Designing an antibody Fv against a clostridial HPr protein

The target is an HPr family phosphocarrier protein from Clostridia. The site spans helical surfaces rich in methionine and glycine, a neighbouring strand, and loops bearing polar and charged side chains.

Target sequence: MVTEKFTVKNEQGLHMRPAGVLSKAAAKYPCEVKLNVGDKQINAKSIMMIIGGCIKCGMEVEVVCNGEQETECLAELKELFLSGFGE

Starting Fv: VH: QVQLVQSGAEVKKPGSSVKVSCKASGYTFNDYVMHWVRQAPGQGLEWIGWIAPVYGVAEYNEKFKGKATITADESTNTAYMELSSLRSEDTAVYYCARMDLPGYLAYWGQGTLVTVSS VL: DIQMTQSPSTLSASVGDRVTITCRSSQSLSYFLDDNVLEWYQQKPGKAPKLLIYKASTLQSGVPARFSGSGSGTEFTLTISSLQPDDFATYYCFQDYRYPYTFGQGTKVEVK

Here is the predicted structure of the unmutated complex.
Amino acid sequence: MVTEKFTVKNEQGLHMRPAGVLSKAAAKYPCEVKLNVGDKQINAKSIMMIIGGCIKCGMEVEVVCNGEQETECLAELKELFLSGFGE
Amino acid sequence: QVQLVQSGAEVKKPGSSVKVSCKASGYTFNDYVMHWVRQAPGQGLEWIGWIAPVYGVAEYNEKFKGKATITADESTNTAYMELSSLRSEDTAVYYCARMDLPGYLAYWGQGTLVTVSS
Amino acid sequence: DIQMTQSPSTLSASVGDRVTITCRSSQSLSYFLDDNVLEWYQQKPGKAPKLLIYKASTLQSGVPARFSGSGSGTEFTLTISSLQPDDFATYYCFQDYRYPYTFGQGTKVEVK
Repeated sequence: MVTEKFTVKNEQGLHMRPAGVLSKAAAKYPCEVKLNVGDKQINAKSIMMIIGGCIKCGMEVEVVCNGEQETECLAELKELFLSGFGE
Repeated sequence: QVQLVQSGAEVKKPGSSVKVSCKASGYTFNDYVMHWVRQAPGQGLEWIGWIAPVYGVAEYNEKFKGKATITADESTNTAYMELSSLRSEDTAVYYCARMDLPGYLAYWGQGTLVTVSS
Repeated sequence: DIQMTQSPSTLSASVGDRVTITCRSSQSLSYFLDDNVLEWYQQKPGKAPKLLIYKASTLQSGVPARFSGSGSGTEFTLTISSLQPDDFATYYCFQDYRYPYTFGQGTKVEVK
């Protein structure tokens, strides 16, 4: 299990398009991928669960990758968070 | 079969409120986001907001913040939109629509005409 | 806000005509190199809108092949290669790239 915390940079948060990028990237890996946001735990492979989390600009998100390829998955997701999902 | 069935037409006086319902069937209600869209008579379409029923969380077009309140009841698979302090400008057909994979609205309710007149 | 401007607002056409409707956005709708966040909807009087095209050019299942979408960035086109009686309707482009999500003002295709 590997984890890291990121602050969301996107002006409109993890809205439809960055949520799609995040879920697509997470779905490439066999490990479990979850987002901890406040008291919510979100399945990062589900775009609907990410959108429903209403993750706004400035919020802290803990990414949790657990299983096969967990380190590679976290590294890719880190790059997405730091780059603002191409926005 | 995905179906969205909305409540019937409403005639309201200025200053009152209305609550429109959208009953969903044929899919797992909590797995999808539900949008609300309006269309004033003879006019185009306008996005109001969406709700994620699983969390009870809604996102709004800023134009409708304070006017519209979007809620959902998971036990009855029903989304609601309440319009407050109704004015004649709020007269429109109001649609619910389920979002499918990012970026499109493939399933729509039949629409609910809300008429605000004295 | 991303403004969506359609042209023309009204179009008179006959069965068999090639119909072209344009949609211009005030900001680019390109999220990735080939992905454009734009849909086209058809609406007939008294009915809910019907999805025709998503991702600017992908035809929705069950939509006739005479419909096609093209364009990228800020300019997009819906084309009906040979207009049929069922195609007299109003057409809307829609972006769900950035909040607030916005529709074009609509293009009414009516019988000549």

Antibody residues carry H: or L: for the heavy or light chain and are numbered sequentially along each, while target residues have no prefix. All the structures and binding outcomes here are computed, and none has been measured.

At the start, the heavy chain covers the stretch from Met48 to Lys56, and the light chain meets the region from Glu11 to Val21 and the tail ending at Glu87. This design is the current lead until a variant overtakes it.

The first trial puts leucine in place of L:Glu39, which has no stable target contact, and tryptophan in place of L:Tyr99, which rests against Gln12 and His15 and hydrogen-bonds to Gln12 through its backbone. Predicted binding is greatly reduced, and no reliable pose emerges. The indole may be too bulky, or losing the glutamate may disturb the Fv itself.

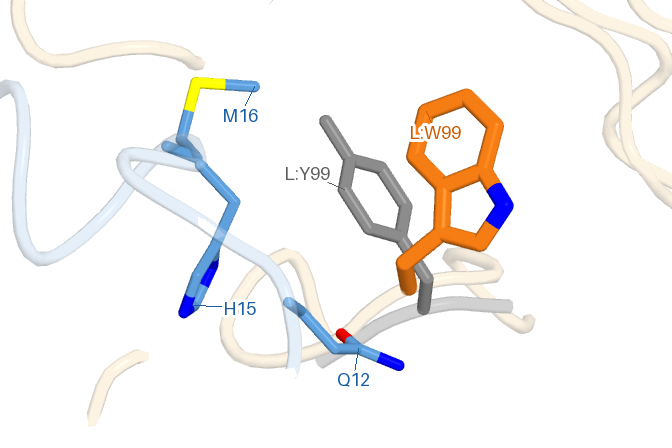
Tryptophan in place of L:Tyr99 near Gln12, His15 and Met16, with the old side chain gray, the new one orange and target residues blue. Here and below, any dashes link polar atoms that lie close in one sampled model; the discussion ignores those that don't recur across predictions.

Trial 2 tests tryptophan in place of L:Tyr31, which lies against Arg17, Pro18, Val21 and Glu87 and hydrogen-bonds to the backbones of Arg17 and Phe85. The variant comes out far behind in the prediction and cannot be placed with confidence. This niche probably suits both the size of tyrosine and its hydroxyl.

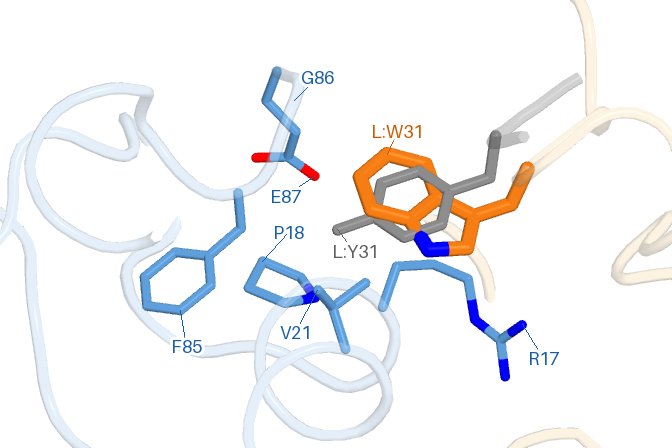
Tryptophan in place of L:Tyr31, with Arg17, Val21, Phe85 and Glu87.

Trial 3 combines leucine in place of that same L:Tyr31, isoleucine in place of H:Tyr55 and arginine in place of H:Pro102. H:Tyr55 covers Lys40, Met49, Gly52 and Gly53, while the proline grazes Met16 and Arg17. Predicted binding is sharply reduced, with no dependable pose. Losing the L:Tyr31 hydrogen bonds is a plausible cause, though the other mutations may contribute.

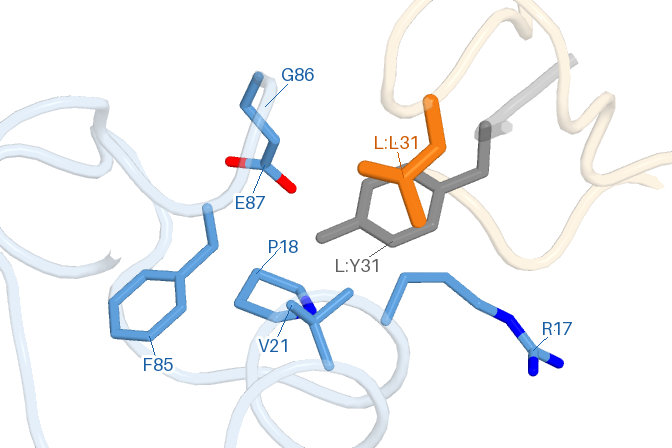
Leucine in place of L:Tyr31, with Arg17, Pro18, Val21 and Phe85.

In trial 4, leucine in place of H:Tyr55 is the only mutation, exchanging the ring over Met49 and the glycines for a branched chain. Predicted binding is improved, and this becomes the current lead. The leucine touches just Gly52. H:Val57 takes over from H:Ala52 against that glycine, and L:Phe32 reaches Phe85 and Gly86. The Fv may settle more comfortably, but contacts are lost as well as gained and do not clearly explain the result.

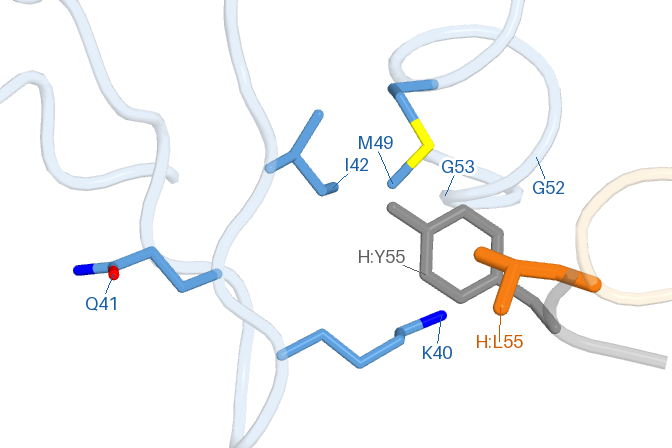
Leucine in place of H:Tyr55, with Lys40, Met49, Gly52 and Gly53.

Trial 5 puts asparagine in place of L:Tyr31, serine in place of L:Phe32 and alanine in place of L:Tyr99. The first two rings cover Val21 and the target's tail, and the third covers Gln12 and His15. This design falls far behind in the prediction, its pose uncertain. Removing so much aromatic surface probably leaves the light chain little to rest on.

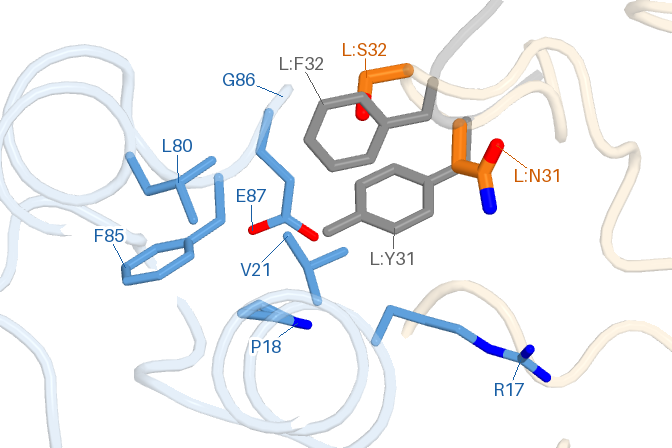
Asparagine and serine in place of L:Tyr31 and L:Phe32, laid onto the earlier pose near Arg17, Val21 and Phe85.

Trial 6 pairs tryptophan in place of H:Leu55, which touches Gly52, with serine in place of L:Tyr97, which leans on Arg17. Predicted binding is much reduced. The tryptophan meets Met49 and Gly52 and hydrogen-bonds to the Met48 backbone, while the serine only brushes His15 and Arg17, and L:Tyr31 loses its packing against Phe85. A loosened light chain could be responsible, but the mutations cannot be judged separately.

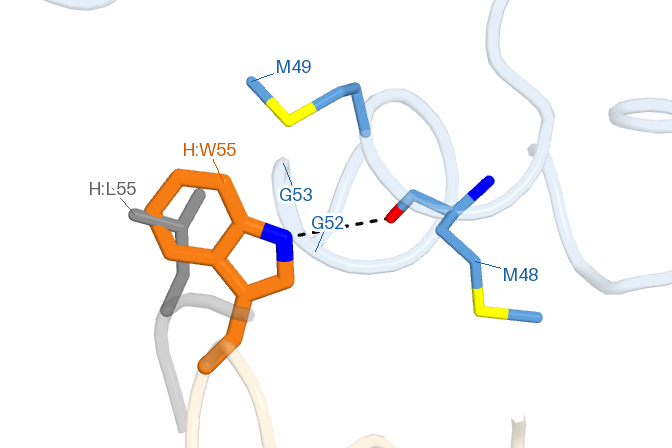
Tryptophan in place of H:Leu55, with Met48, Met49, Gly52 and Gly53.

Trial 7 brings phenylalanine in place of H:Tyr32, isoleucine in place of H:Pro102 and lysine in place of L:Arg98. The tyrosine skims Met48, the proline's backbone hydrogen-bonds to Arg17, and the arginine lightly touches Gln12 and Glu87. Predicted binding is essentially unchanged, so the current lead stays. Phenylalanine still skims Met48, isoleucine keeps the backbone bond, and lysine lies against Gln12 with the positive charge preserved, which may be why little changes.

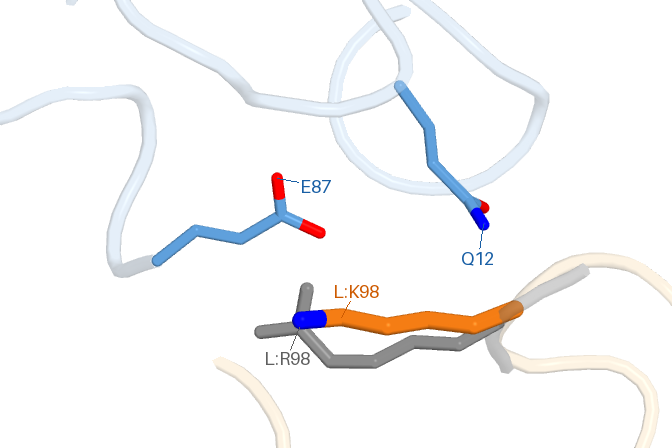
Lysine in place of L:Arg98, with Gln12 and Glu87.

Trial 8 puts isoleucine in place of H:Val33, tryptophan in place of H:Leu55 and asparagine in place of L:Asp96. The valine contacts Met16 and Met48, the leucine contacts Gly52, and the aspartate holds Arg17 by a salt bridge and a backbone hydrogen bond. The combination comes out ahead in the prediction, and all three mutations enter the current lead.

H:Ile33 now sits against Met48 and Ile51, and H:Trp55 spreads over Lys40, Ile42, Met49, Gly52 and Gly53. Glycines leave the helix backbone exposed, which should suit a broad, flat ring. L:Asn96 keeps the backbone bond, trades the salt bridge for a hydrogen bond and touches Met16. Fuller packing is a likely explanation, though no single mutation can take the credit.

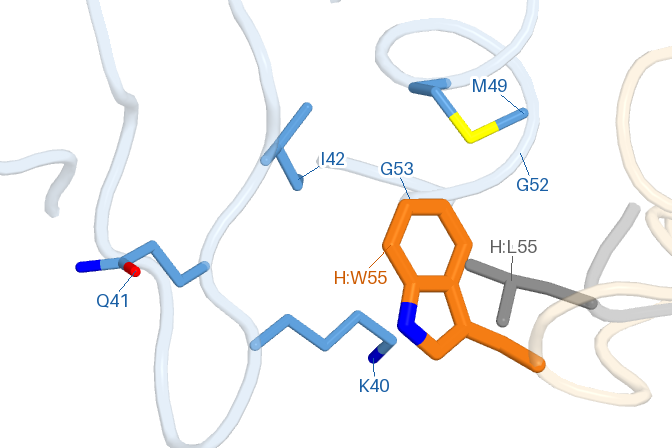
Tryptophan in place of H:Leu55, with Lys40, Ile42, Met49, Gly52 and Gly53.

Trial 9 tries phenylalanine in place of H:Ile33, the residue against Met48 and Ile51. Predicted binding is reduced. The ring keeps those partners and adds Met16, but H:Trp50 and H:Ala52 lose Gly52, and H:Trp55 loses Lys40. The extra bulk seems to prop the neighbouring loop away from the helix.

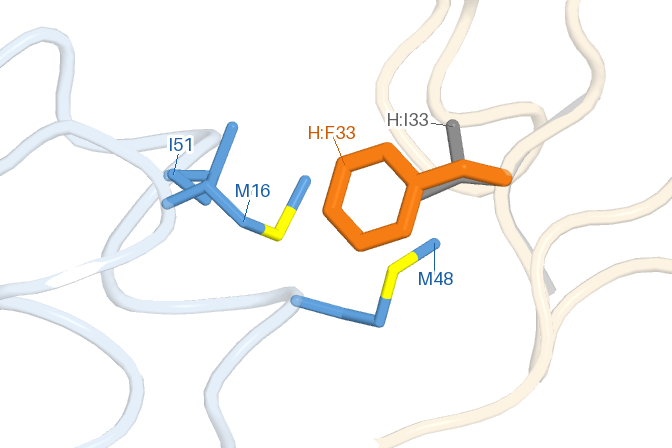
Phenylalanine in place of H:Ile33 near Met16, Met48 and Ile51, with the old binder laid onto the new pose.

Trial 10 has serine in place of H:Asp100, which grazes Met48, aspartate in place of L:Tyr99, which covers Gln12 and His15, and phenylalanine in place of L:Tyr101, which touches Met16. It ends up far behind in the prediction. The serine has no lasting contact, and the phenylalanine retains Met16. The aspartate keeps the backbone bond to Gln12 without the ring's packing, and L:Arg98 loses a salt bridge to Glu87. These light-chain losses are the likeliest cause.

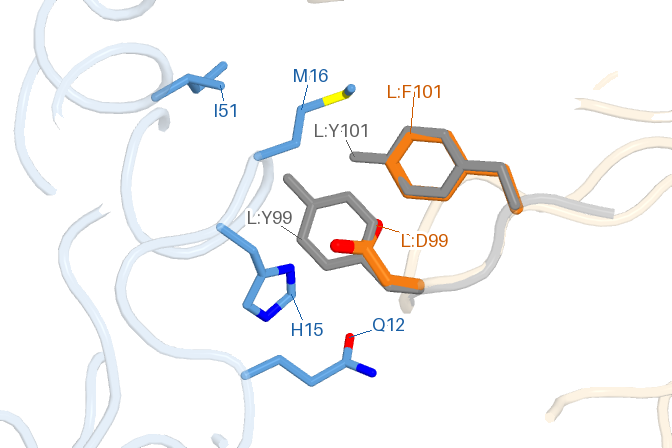
Aspartate and phenylalanine in place of L:Tyr99 and L:Tyr101, with Gln12, His15 and Met16.

Trial 11 introduces asparagine in place of H:Asp31, alanine in place of L:Tyr97 and histidine in place of L:Arg98. The aspartate brushes Met48 and Met49, the tyrosine touches Arg17 and bonds through its backbone to His15, and the arginine pairs with Glu87. Predicted binding is greatly reduced. Asparagine and alanine preserve their predecessors' contacts, but the largely neutral histidine makes no salt bridge, so suspicion falls mainly there.

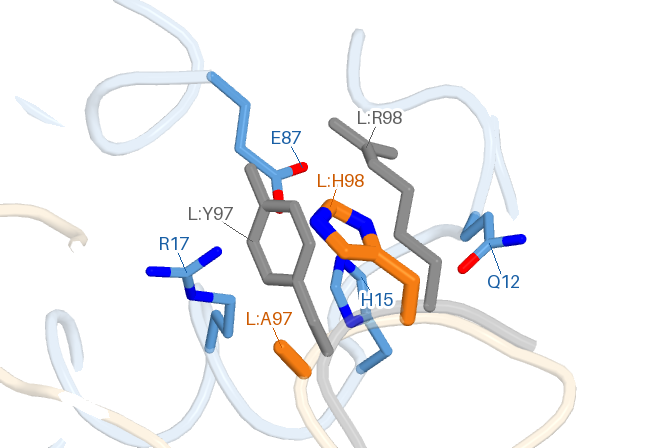
Alanine and histidine in place of L:Tyr97 and L:Arg98, with Gln12, His15, Arg17 and Glu87.

Trial 12 changes only the partner of Glu87, with asparagine in place of L:Arg98. The prediction puts it far behind. Asparagine rests against Gln12, but the salt bridge is gone. Since lysine was tolerated and the histidine variant fared badly, positive charge appears to be what matters beside this acidic part of the target.

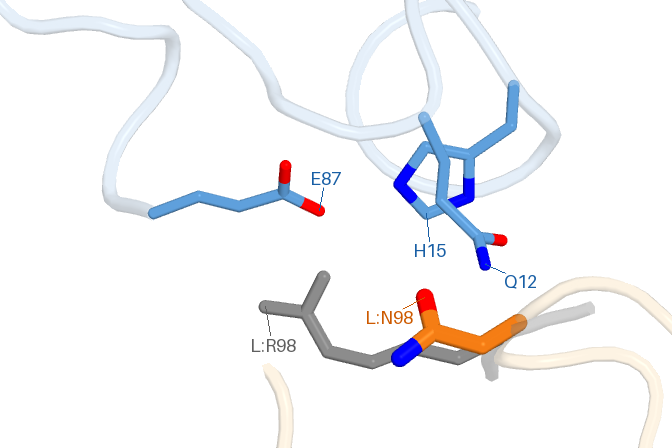
Asparagine in place of L:Arg98, with Gln12, His15 and Glu87.

Trial 13 puts phenylalanine in place of H:Trp55, glutamate in place of H:Met99 and aspartate back in place of L:Asn96. The tryptophan spans strand and helix, the methionine touches Met16 and Met48, and the asparagine meets Met16 and Arg17. Predicted binding is reduced. The Arg17 salt bridge returns, but the smaller ring keeps only Met49 and Gly52, and glutamate loses Met48. Thinner packing and a charge among methionines could both be costly.

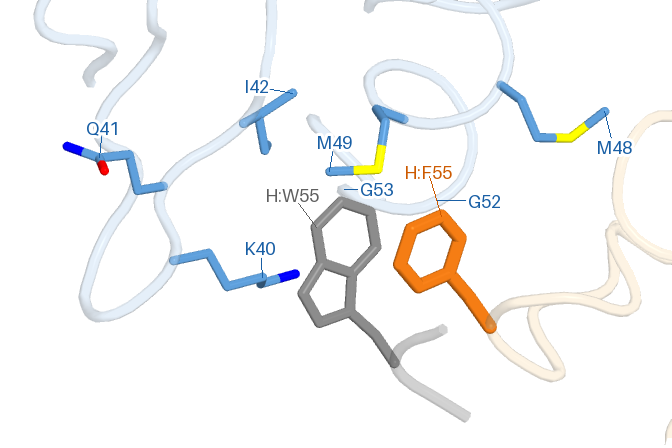
Phenylalanine in place of H:Trp55, with Lys40, Ile42, Met49 and Gly52.

Trial 14 combines proline in place of H:Ile33, beside Met48 and Ile51, with phenylalanine in place of L:Tyr99, beside Gln12 and His15. The pair comes out far behind in the prediction and yields no trustworthy pose. Proline may distort its loop, or the tyrosine hydroxyl may matter, and there are no contacts to decide between them.

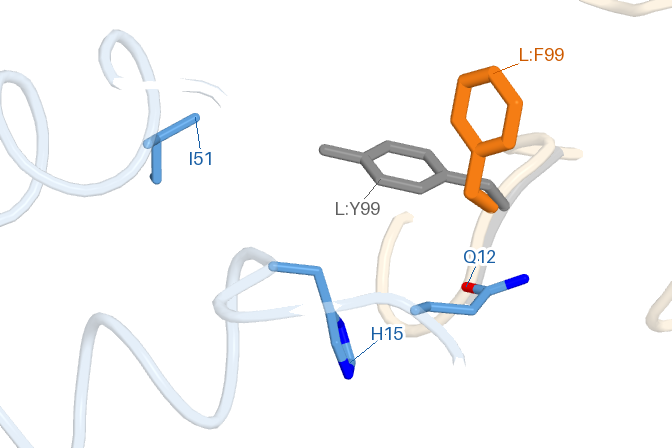
Phenylalanine in place of L:Tyr99, with Gln12, His15 and Ile51.

Trial 15 uses aspartate in place of H:Trp55, the ring over the glycines, and phenylalanine in place of L:Tyr31, which bonds to the Arg17 and Phe85 backbones. Predicted binding is severely reduced, and the Fv shifts on the target. The aspartate now meets Met16, while the phenylalanine lands on Lys34 and Asn43. Losing the indole and the hydroxyl together probably removes an anchor from each chain.

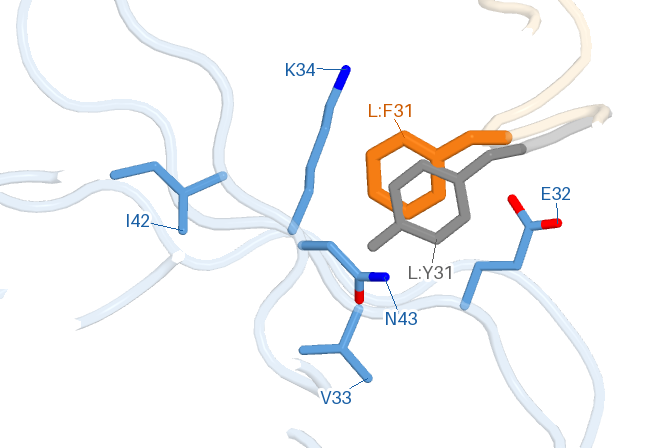
Phenylalanine in place of L:Tyr31 near Lys34 and Asn43, with the old binder laid onto the new pose.

Trial 16 puts alanine in place of L:Val37 and phenylalanine in place of L:Tyr97, both against Arg17, plus arginine in place of L:Tyr99, against Gln12 and His15. Predicted binding is much reduced. Alanine loses Arg17, phenylalanine keeps the old contacts, and arginine hydrogen-bonds to Gln12 without covering His15. L:Tyr31 also loses Val21 and its bond to Phe85. The new polar contacts apparently cannot replace what is lost.

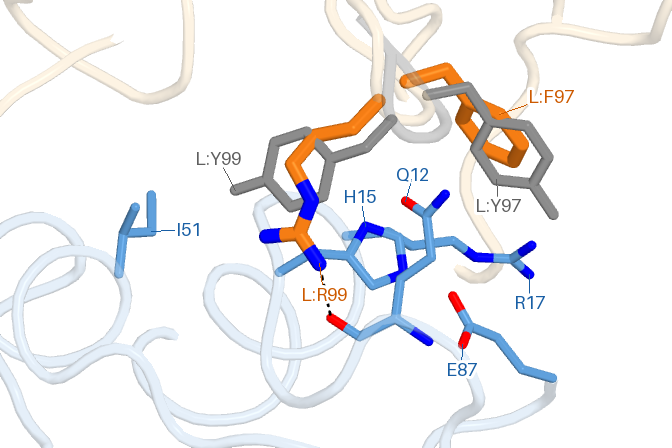
Arginine and phenylalanine in place of L:Tyr99 and L:Tyr97, with Gln12, His15 and Arg17.

Trial 17 tests leucine in place of L:Phe32, which covers Val21, Phe85 and Gly86, and serine in place of L:Tyr97, which lies against Arg17. The variant comes out ahead in the prediction, and both mutations are kept. Leucine only skims the tail, but serine retains the backbone bond to His15 and hydrogen-bonds to Arg17. The L:Leu29 backbone also engages Arg17, and L:Arg98 gains a salt bridge to Glu11. A better polar setting for Arg17 may outweigh the lost packing. The same serine made no such bonds in trial 6, so its value seems to depend on its neighbours.

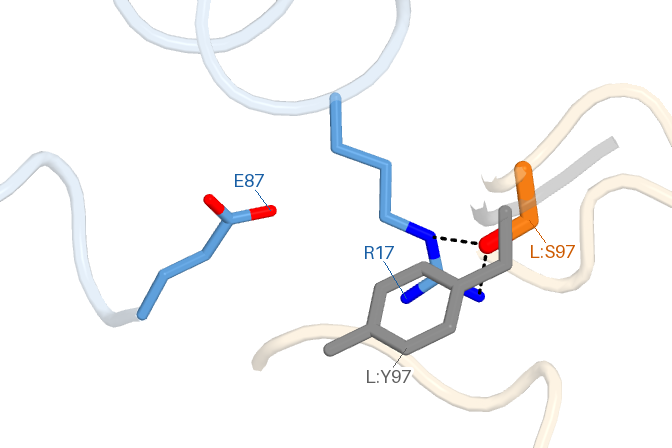
Serine in place of L:Tyr97, with Arg17 and Glu87.

That design is the best overall, with predicted binding greatly improved over the start and a confidently modelled interface. It carries H:Ile33, H:Trp55, L:Leu32, L:Asn96 and L:Ser97.

Final Fv: VH: QVQLVQSGAEVKKPGSSVKVSCKASGYTFNDYIMHWVRQAPGQGLEWIGWIAPVWGVAEYNEKFKGKATITADESTNTAYMELSSLRSEDTAVYYCARMDLPGYLAYWGQGTLVTVSS VL: DIQMTQSPSTLSASVGDRVTITCRSSQSLSYLLDDNVLEWYQQKPGKAPKLLIYKASTLQSGVPARFSGSGSGTEFTLTISSLQPDDFATYYCFQNSRYPYTFGQGTKVEVK

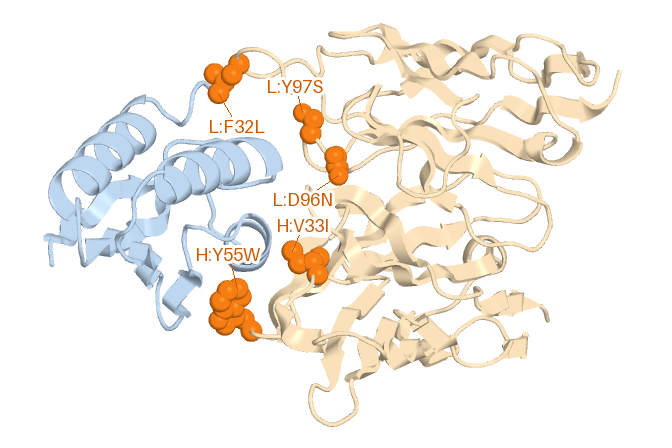
The final complex, with the target pale blue, the binder pale orange and side chains that differ from the start as orange spheres.

Against this target, the predictions favor a largely hydrophobic heavy-chain surface over Met48 to Cys54. That means a medium, branched side chain such as H:Ile33, a broad ring such as H:Trp55 across the glycines, and support from H:Trp50, H:Val57 and H:Met99, with H:Glu59 pairing with Lys56 at the edge. A ring is not the only option, since H:Leu55 also outdid the original tyrosine.

On the light chain, they favor L:Tyr31 between Arg17 and the tail, a positive charge like L:Arg98 near Glu11 and Glu87, and small hydrogen-bonding residues near Arg17, as in the pairing of L:Asn96 and L:Ser97. L:Tyr99 over Gln12 and His15 also looks worth keeping, although it was never changed alone. The modelled results argue against replacing either tyrosine, neutralizing L:Arg98, swelling H:Ile33 into a ring, or bringing acidic side chains onto the methionine and glycine patch.